# Editing a nanobody against a Salmonella tail fiber assembly protein

The site on this *Salmonella enterica* tail fiber assembly protein posed a mixed chemical problem. Its helices and loops presented aliphatic and aromatic side chains beside a charged lysine and polar amides, so a binder had to cover nonpolar surface without stranding polar groups. All structures and binding effects described here were computed, and none was measured.

Target sequence: MRHVKNFTKTTELTLVQQKLSENCSIQFIHDESGVDWYVLQKLFQPDTLKIQYDKTGLIIAADKDATKLFPPNCSVVEFADTDIPDGFQPGNFTYSNGVIAPVQIDYV

Starting nanobody sequence: QVQLVESGGGVVQAGGSLRLSCAASGSTSGIDFMAWYRQAPGNVRRLVAAIHVGSGRANYEDSVRGRFTISRDNAENTVSLQMNSLKPEDTAIYYCNVIDIDSGPRLGSSSWGQGTQVTVSS

Modelled complex:
């Protein structure tokens, strides 16, 4: 299962990226290995759920179609349907070390 | 190997509207963006609008933002450009292309289509 981590804004654009952005302000982001998101999104399996989680581990978006996600300052990991907990919804679950769990209700 | 056919151009008065269409056929798999470019007389061809195929997110040149809308058909083989509040400076030949993030526009410098002329008078 593919896991791409710690996307950041790309500031040193390739020639192709420059041509795409020169007039239209298209934003590019890359993972911690320096690979662009529009490349990485093609590498996921088509039938898995793609989970976008932020730096705190909160899952903020999920879709089976990775092209629906844009993950600046986030990470993306894919799961088979059998590994998704019942009642899963973005916003109410966290990701940590291969595990999707409900957000813990903290005592303030 | 991709084939793109532009249509919908014409002559309109300033303030008028036109809708351009681009039909894609042939090798259309794996396209990252569909885009409209324009070339005014004596100028280079410039990107006007682009839409990301998967997300539907649209991006525009500043001079057309709020006036032009790029959209894709449900069939994924057609991209349109709705042009409202047209100005004389929008006069150009309009071209479409499809773009791979790794290698750029699929129609190279010698293989762009004929385009569609848009002329905005007075």
């Amino acid at each position: 299962m593919r896991h791409v981590k710690n996307f950041t804004k790309t500031t040193e654009l390739t020639l192709v990226q420059q041509k795409l952005s020169e007039n239209c302000s298209i934003q590019f982001i890359h993972d911690e290995s320096g690979v662009d998101w529009y490349v990485l999104q093609k590498l996921f399996q088509p039938d898995t759920l793609k989970i976008q989680y932020d730096k705190t581990g909160l899952i903020i978006a999920a879709d089976k179609d990775a092209t629906k996600l844009f993950p600046p300052n986030c990470s993306v990991v894919e799961f088979a349907d059998t590994d998704i907990p019942d009642g899963f919804q973005p916003g109410n679950f966290t990701y940590s070390n291969g595990v999707i769990a409900p957000v813990q209700i903290d005592y303030v | 190997q991709v084939q793109l056919v532009e249509s919908g151009g014409g002559v309109v008065q300033a303030g008028g509207s036109l809708r351009l269409s681009c039909a894609a056929s042939g090798s259309t798999s794996g396209i990252d963006f569909m885009a409209w470019y324009r070339q005014a007389p004596g100028n280079v061809r410039r990107l006007v609008a682009a839409i990301h195929v998967g997300s539907g997110r649209a991006n525009y040149e500043d001079s057309v933002r709020g006036r032009f809308t790029i959209s894709r058909d449900n069939a994924e083989n057609t991209v349109s450009l709705q042009m409202n509040s047209l100005k004389p400076e929008d006069t150009a030949i309009y071209y479409c292309n499809v773009i791979d993030i790794d290698s750029g526009p699929r129609l190279g410098s010698s293989s762009w289509g004929q385009g569609t002329q848009v002329t905005v008078s007075s």

Residues were numbered sequentially along each chain, without an antibody numbering scheme. In the starting model, binder Phe33 in CDR1 lay against target Leu20, Ile26 and Tyr38, while binder Asp32 formed a salt bridge with target Lys42. In CDR3, binder Ile99 met target Leu20, and binder Ile101 met target Phe28 and Tyr38. CDR2 and the framework supplied further contacts.

All edits were made in the binder. Each variant was built from and compared with the best design up to that point, called the template.

## Ser55 to Ala and Arg57 to His

The variant with Ser55 to Ala and Arg57 to His was predicted to bind worse than the starting template. In CDR2, Ser55 had grazed target Thr67 and Lys68, and Arg57 had rested on target Phe70. The shorter histidine may not have reached that ring, but the variant could not be placed reliably enough to tell.

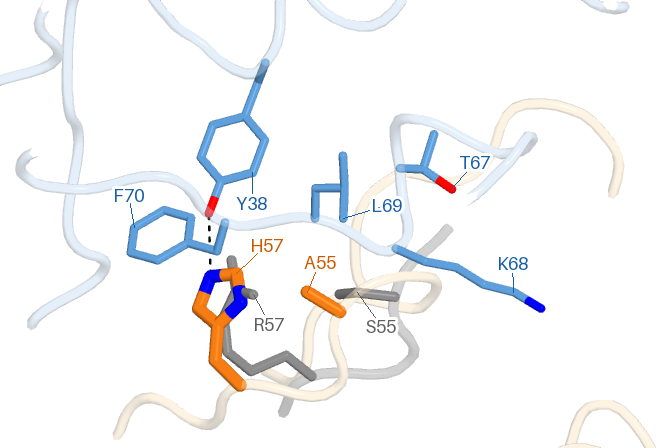
Arg57 to His and Ser55 to Ala near target Thr67, Lys68 and Phe70, with old side chains gray, new ones orange and target residues blue. These views use one predicted model apiece and draw its polar contacts as dashes; some don't hold up in repeat predictions, and the text doesn't count them.

## Gly54 to Arg, Ile101 to Leu and Leu107 to Gln

Gly54 to Arg, Ile101 to Leu and Leu107 to Gln brought a large improvement in predicted affinity, and this variant became the template. Gly54 had made a backbone hydrogen bond to target Lys68. Arg54 instead bonded to the backbone of target Tyr38 and lay against target Lys42, despite their like charges. Leu101 kept the isoleucine's contacts, and neither residue at 107 engaged the target steadily.

Elsewhere, binder Ile99 gained target Val16, and binder Asp102 gained target Val39 and a salt bridge with Lys42, while binder Arg57 left target Phe70. Broader CDR3 engagement may explain the gain, though no edit was isolated.

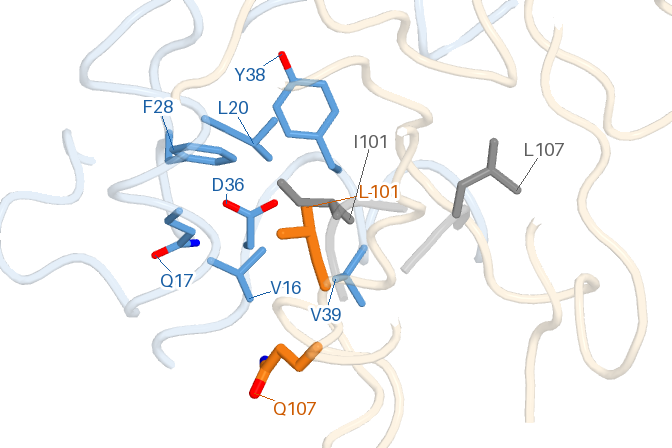
Ile101 to Leu and Leu107 to Gln near target Val16, Phe28 and Tyr38.

## His52 to Phe, Arg54 to Gly and Leu101 to Pro

With His52 to Phe, Arg54 to Gly and Leu101 to Pro, binding was expected to be far poorer, and no dependable pose emerged. His52 had sat against target Tyr38 and Thr67. Phenylalanine removed its hydrogen-bonding capacity, glycine removed the side chain that met target Lys42, and proline may have distorted CDR3 beside target Phe28.

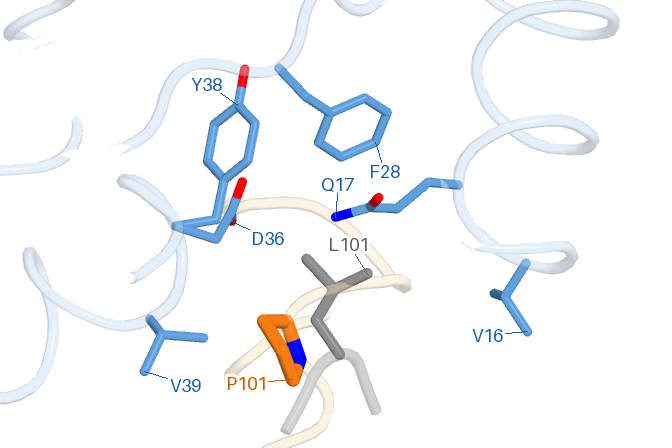
Leu101 to Pro near target Phe28, Tyr38 and Val39.

## Leu101 to Glu and Asp102 to Gln

According to the prediction, the Leu101 to Glu and Asp102 to Gln variant bound much worse than the template. The binder adopted a different pose, with Glu101 against target Val16 and Gln102 only brushing it. A carboxylate probably suited target Phe28 and Tyr38 less than leucine had, and neutral glutamine could not retain the salt bridge with target Lys42.

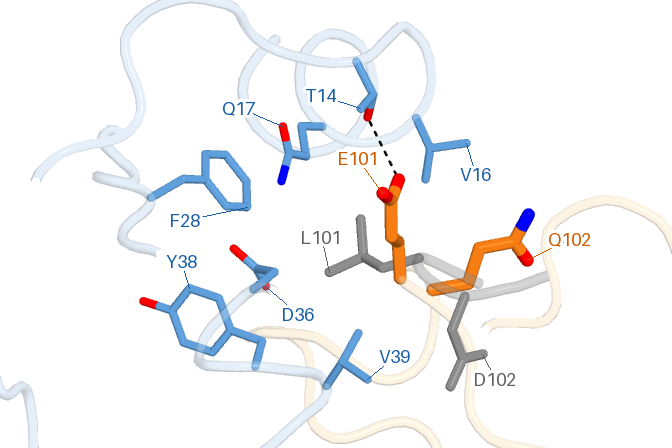
Leu101 to Glu and Asp102 to Gln near target Val16, Phe28 and Tyr38.

## Phe33 to Lys and Leu101 to Thr

For Phe33 to Lys with Leu101 to Thr, predicted affinity fell sharply. Both original side chains had covered target Tyr38 and nearby hydrophobic residues. A charged amine and a small polar side chain were plausibly poor substitutes, although the model gave no trustworthy placement.

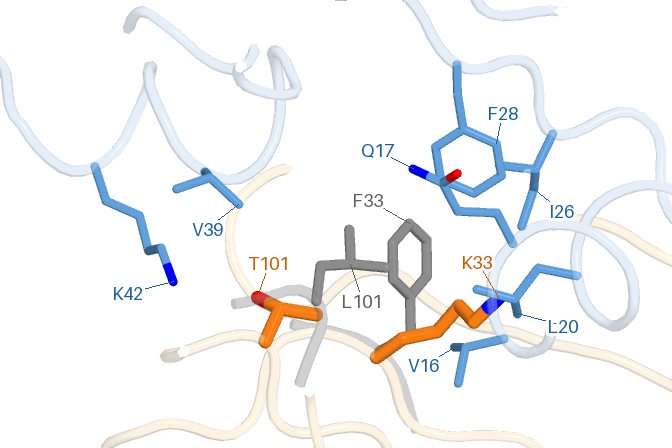
Leu101 to Thr and Phe33 to Lys, laid onto the template pose, near target Leu20, Ile26 and Phe28.

## Gly30 to Pro, Arg57 to Gln and Ser109 to Ala

Gly30 to Pro, Arg57 to Gln and Ser109 to Ala together boosted predicted binding, and all were carried forward. Like the glycine, Pro30 only skimmed target Lys42. Gln57 lost the arginine's marginal contact with target Thr67, and position 109 remained unengaged.

Binder Asn59 gained a hydrogen bond to the backbone of target Cys24, and framework Glu61 exchanged packing on target Asn23 for a backbone-to-backbone bond. Binder Leu101 lost target Phe28. The benefit thus appeared indirect, perhaps involving a stiffer CDR1.

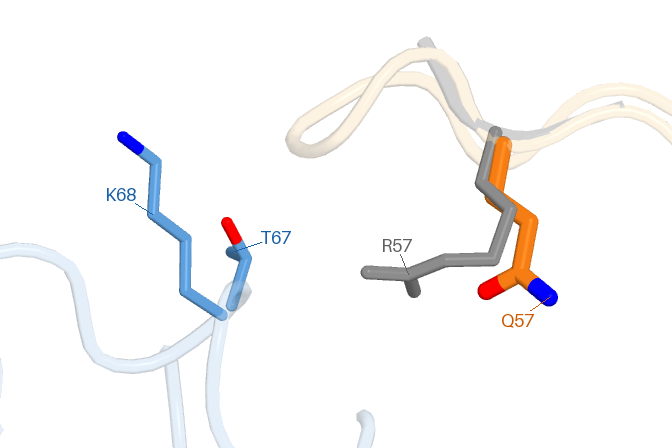
Arg57 to Gln near target Thr67 and Lys68.

## Phe33 to Ala and Leu101 to Phe

The Phe33 to Ala and Leu101 to Phe variant was predicted to bind far worse, and its pose was uncertain. Alanine probably left a gap over target Leu20, Ile26 and Tyr38. A ring at 101, where leucine had met Tyr38, evidently did not compensate and may itself have been too bulky.

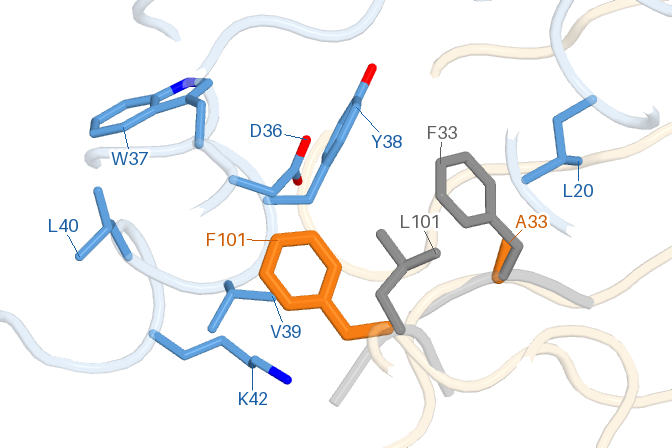
Leu101 to Phe and Phe33 to Ala, laid onto the template pose, near target Leu20, Tyr38 and Val39.

## Asp32 to Glu, Phe33 to Tyr and Asp102 to Glu

Asp32 to Glu, Phe33 to Tyr and Asp102 to Glu caused a steep decline in computed affinity, leaving no reliable complex. Both aspartates had paired with target Lys42, and the glutamates kept that charge while lengthening its reach. Tyrosine added a hydroxyl that may have fitted poorly near target Leu20 and Ile26, but the effects could not be separated.

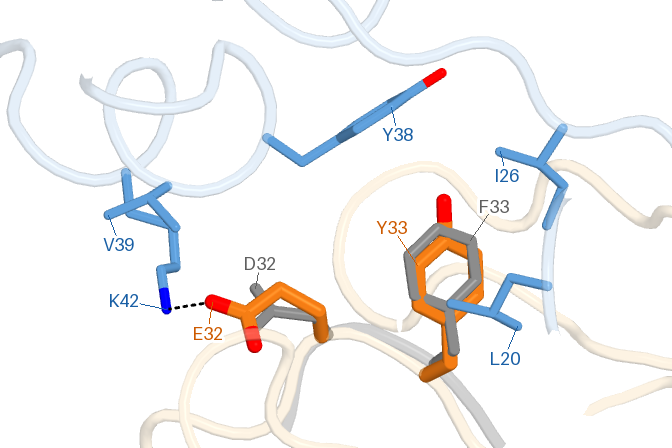
Phe33 to Tyr and Asp32 to Glu near target Leu20, Ile26, Tyr38 and Lys42.

## Phe33 to Trp, Asn59 to Met and Gln107 to Trp

If Phe33 to Trp, Asn59 to Met and Gln107 to Trp were made, binding was expected to be much poorer. No convincing pose was found. The larger ring may have crowded the space Phe33 had filled, and methionine could not reproduce the hydrogen bond from Asn59 to target Cys24. Gln107 had made only slight contact with target Val16.

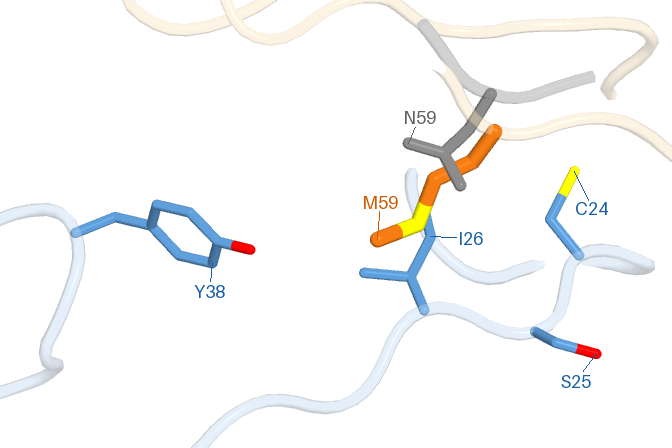
Asn59 to Met near target Cys24, Ser25 and Ile26.

## Pro30 to Tyr, Asp32 to Ala and Ala50 to Gly

The prediction placed the Pro30 to Tyr, Asp32 to Ala and Ala50 to Gly variant far below the template, without a credible pose. Pro30 had been marginal at target Lys42, as had Ala50 at target Leu20, Cys24 and Ile26. Removing the salt bridge from Asp32 to Lys42 was the most direct chemical loss, though altered backbone flexibility may have contributed.

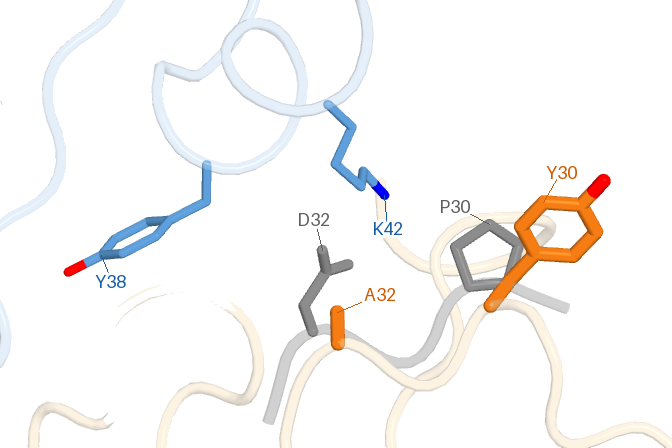
Pro30 to Tyr and Asp32 to Ala, laid onto the template pose, near target Tyr38 and Lys42.

## Asp32 to Tyr and Asn59 to Val

For the Asp32 to Tyr and Asn59 to Val variant, modelled affinity dropped greatly. The binder moved to another pose, with Tyr32 on target Val39 and Val59 on target Arg2. The salt bridge from position 32 to target Lys42 and the hydrogen bond from 59 to target Cys24 were gone, suggesting that these polar links had helped orient the binder.

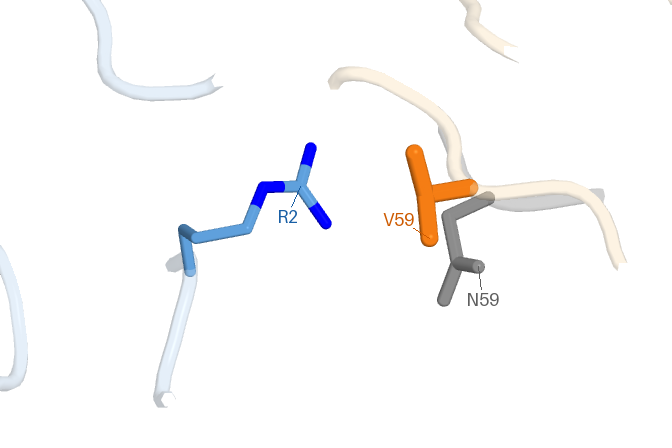
Asn59 to Val near target Arg2, with the old binder laid onto the new pose.

## Asp32 to Glu and Asp102 to Ser

Asp32 to Glu with Asp102 to Ser raised predicted binding, and the variant became the template. Glu32 kept the salt bridge with target Lys42, while its longer chain also packed against target Tyr38, Val39 and Lys42. Ser102 gave up its predecessor's salt bridge but stayed on Val39.

Binder His52 regained a hydrogen bond to target Gln41, binder Arg54 gained target Thr67, and binder Leu101 recovered target Phe28. One well-placed carboxylate apparently sufficed for Lys42. The earlier decline with Glu32 therefore probably arose from its accompanying edits.

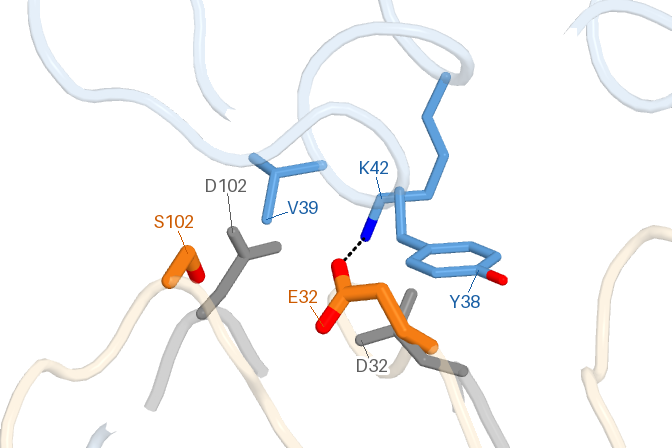
Asp32 to Glu and Asp102 to Ser near target Tyr38, Val39 and Lys42.

## Pro30 to Tyr, Ile99 to Leu and Leu101 to Asn

The Pro30 to Tyr, Ile99 to Leu and Leu101 to Asn variant was predicted to bind much worse and could not be positioned with confidence. Pro30 had been peripheral, but Ile99 had covered target Val16 and Leu20, and Leu101 target Phe28 and Tyr38. Changed branching at 99 and a polar amide at 101 may both have disturbed this hydrophobic contact.

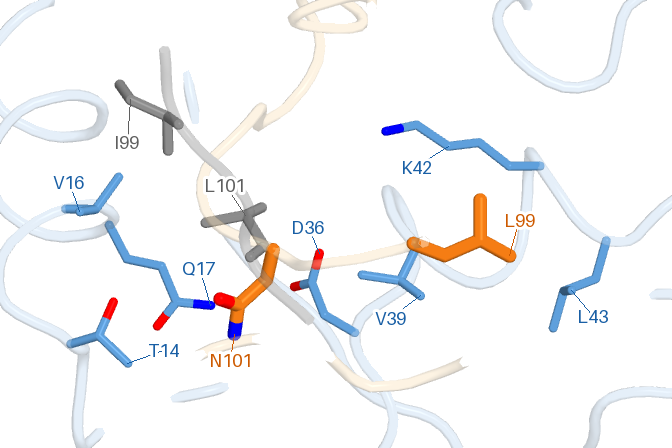
Leu101 to Asn and Ile99 to Leu near target Val16, Gln17 and Val39.

## Ser55 to Tyr and Gln107 to Asn

Ser55 to Tyr and Gln107 to Asn produced a large decline in predicted affinity and an unresolved pose. In this template, Ser55 rested on target Thr67, while Gln107 hydrogen-bonded to target Thr14 and packed against it and Val16. Tyrosine may have been too large for the first site, and asparagine too short for the second.

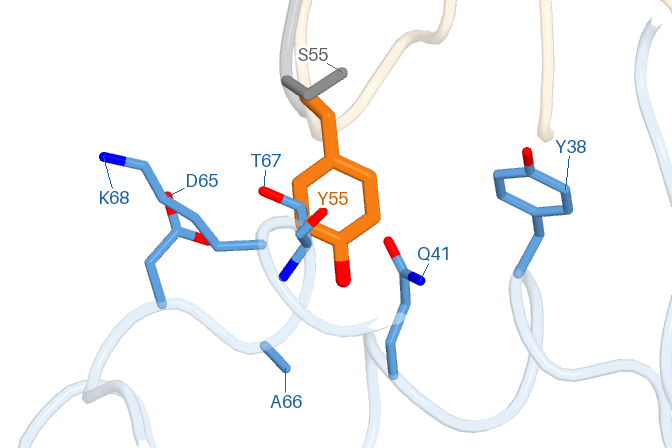
Ser55 to Tyr, laid onto the template pose, near target Gln41, Thr67 and Lys68.

## Glu32 to Asp, Arg54 to Gly and Gln107 to Pro

With Glu32 to Asp, Arg54 to Gly and Gln107 to Pro, binding was expected to be poorer. Asp32 kept the salt bridge with target Lys42 but lost the glutamate's packing. Gly54 merely grazed target Thr67, where arginine had covered it and Lys42. Pro107 lost target Thr14 and Val16, and binder Ser55 left Thr67. The longer side chains thus seemed collectively useful for extending the interface.

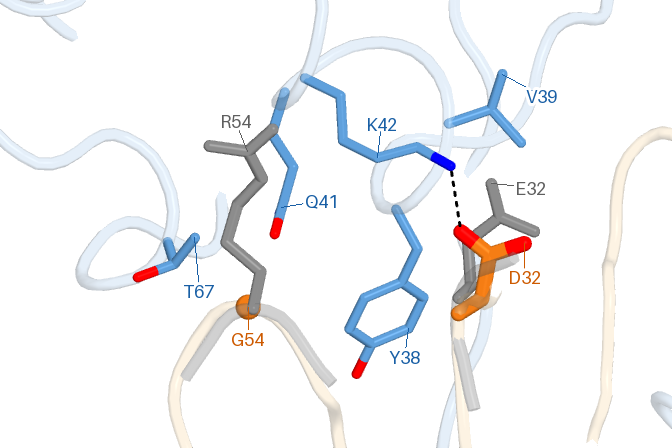
Glu32 to Asp and Arg54 to Gly near target Tyr38, Val39, Lys42 and Thr67.

## Phe33 to His, Arg54 to Tyr and Gln107 to Asn

According to the prediction, the Phe33 to His, Arg54 to Tyr and Gln107 to Asn variant bound far worse, with no secure placement. Histidine offered target Leu20, Ile26 and Tyr38 a smaller, more polar ring. Rigid tyrosine may not have followed arginine's path along target Lys42 and Thr67, and asparagine again shortened the reach toward target Thr14.

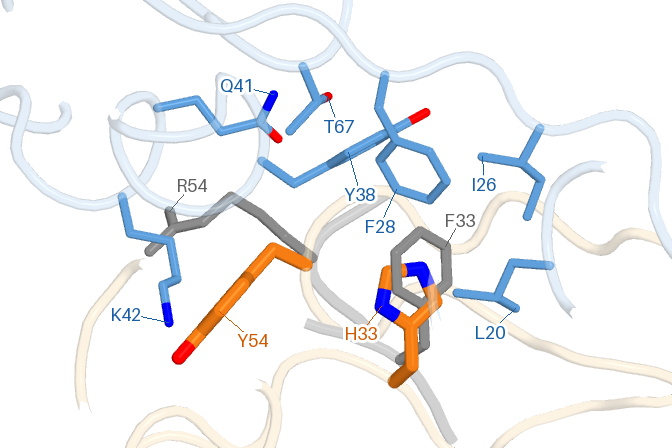
Phe33 to His and Arg54 to Tyr, laid onto the template pose, near target Leu20, Tyr38, Lys42 and Thr67.

## Ile99 to Leu and Ser102 to His

For Ile99 to Leu with Ser102 to His, computed affinity fell steeply. Leu99 kept target Val16 and Leu20 and added Gln17 and Phe28, while His102 stayed on target Val39. Binder Glu32 lost its contact with Val39, possibly displaced by the larger histidine. The contacts did not explain so large a decline.

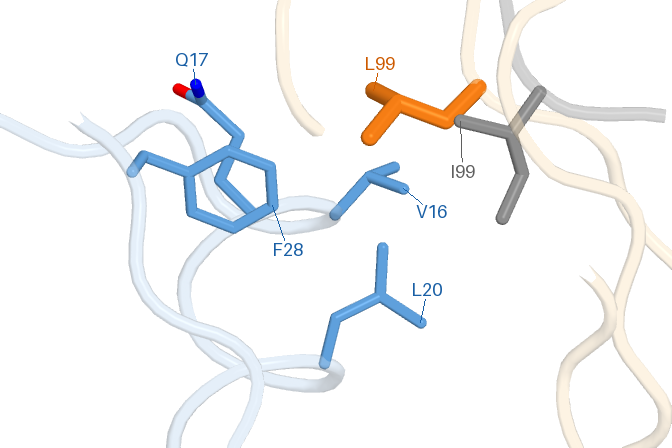
Ile99 to Leu near target Val16, Gln17, Leu20 and Phe28.

## Ser55 to Phe and Ile99 to Phe

Ser55 to Phe and Ile99 to Phe greatly reduced predicted binding, and the complex could not be modelled confidently. Rings replaced compact side chains that had fitted against target Thr67 and against target Val16 and Leu20, respectively. Crowding at either site was a plausible cause.

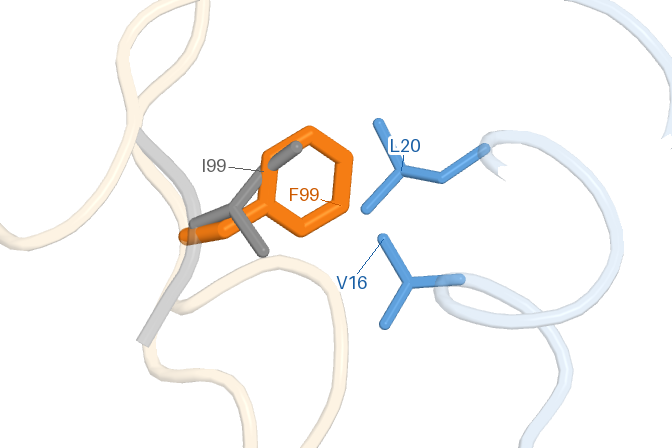
Ile99 to Phe, laid onto the template pose, near target Val16 and Leu20.

## Arg54 to Gly, Ile99 to Arg and Gln107 to Lys

The Arg54 to Gly, Ile99 to Arg and Gln107 to Lys variant was predicted to bind far worse and lacked a dependable pose. Arginine at 99 probably placed a charge against nonpolar target Val16 and Leu20. The other edits removed the side chain lying on target Lys42 and the amide bonded to target Thr14.

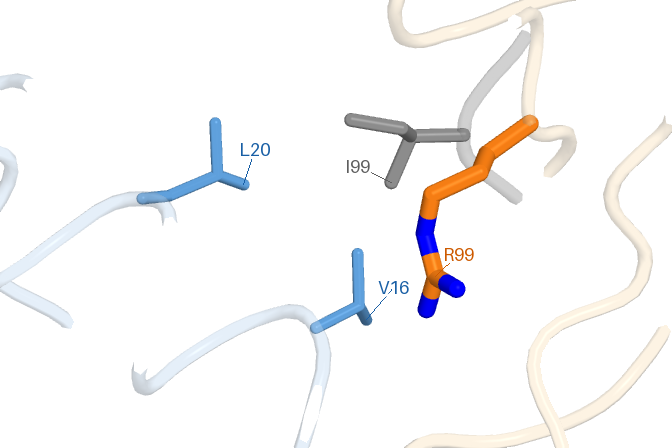
Ile99 to Arg, laid onto the template pose, near target Val16 and Leu20.

## The resulting design

The best design was the template formed by Asp32 to Glu and Asp102 to Ser, which also carried Pro30, Arg54, Gln57, Leu101, Gln107 and Ala109 from earlier edits. It was predicted to bind far better than the starting nanobody, through a confidently modelled interface.

Final sequence: QVQLVESGGGVVQAGGSLRLSCAASGSTSPIEFMAWYRQAPGNVRRLVAAIHVRSGQANYEDSVRGRFTISRDNAENTVSLQMNSLKPEDTAIYYCNVIDLSSGPRQGASSWGQGTQVTVSS

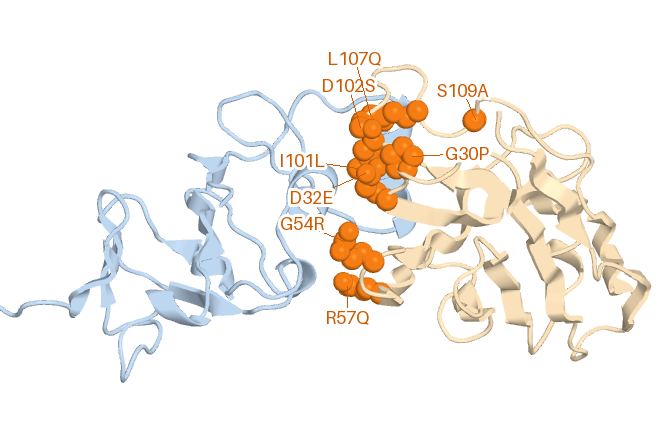
The final complex, with the target pale blue, the binder pale orange and side chains that differ from the start as orange spheres.

## What the predictions favored

The predictions favored a closely fitted hydrophobic center: binder Phe33 on target Leu20, Ile26 and Tyr38, binder Ile99 on target Val16 and Leu20, and leucine or isoleucine at binder position 101 on target Phe28 and Tyr38. Every variant with another residue at these positions fared far worse, although each also carried other edits.

Around that center, they favored binder Glu32 as both a charge partner and a packing surface for target Lys42, with a small serine at 102 on target Val39. Binder His52, Asn59 and Gln107 supplied polar side chains toward target Gln41, Cys24 and Thr14, respectively. A long Arg54 and a small Ser55 covered target Thr67, while framework Leu47 and Glu61 met the target around Asn23.

The changes to avoid, by these predictions, were polarity, charge or altered shape in the hydrophobic center, aromatic bulk at binder position 55, and removal of the acid at binder position 32.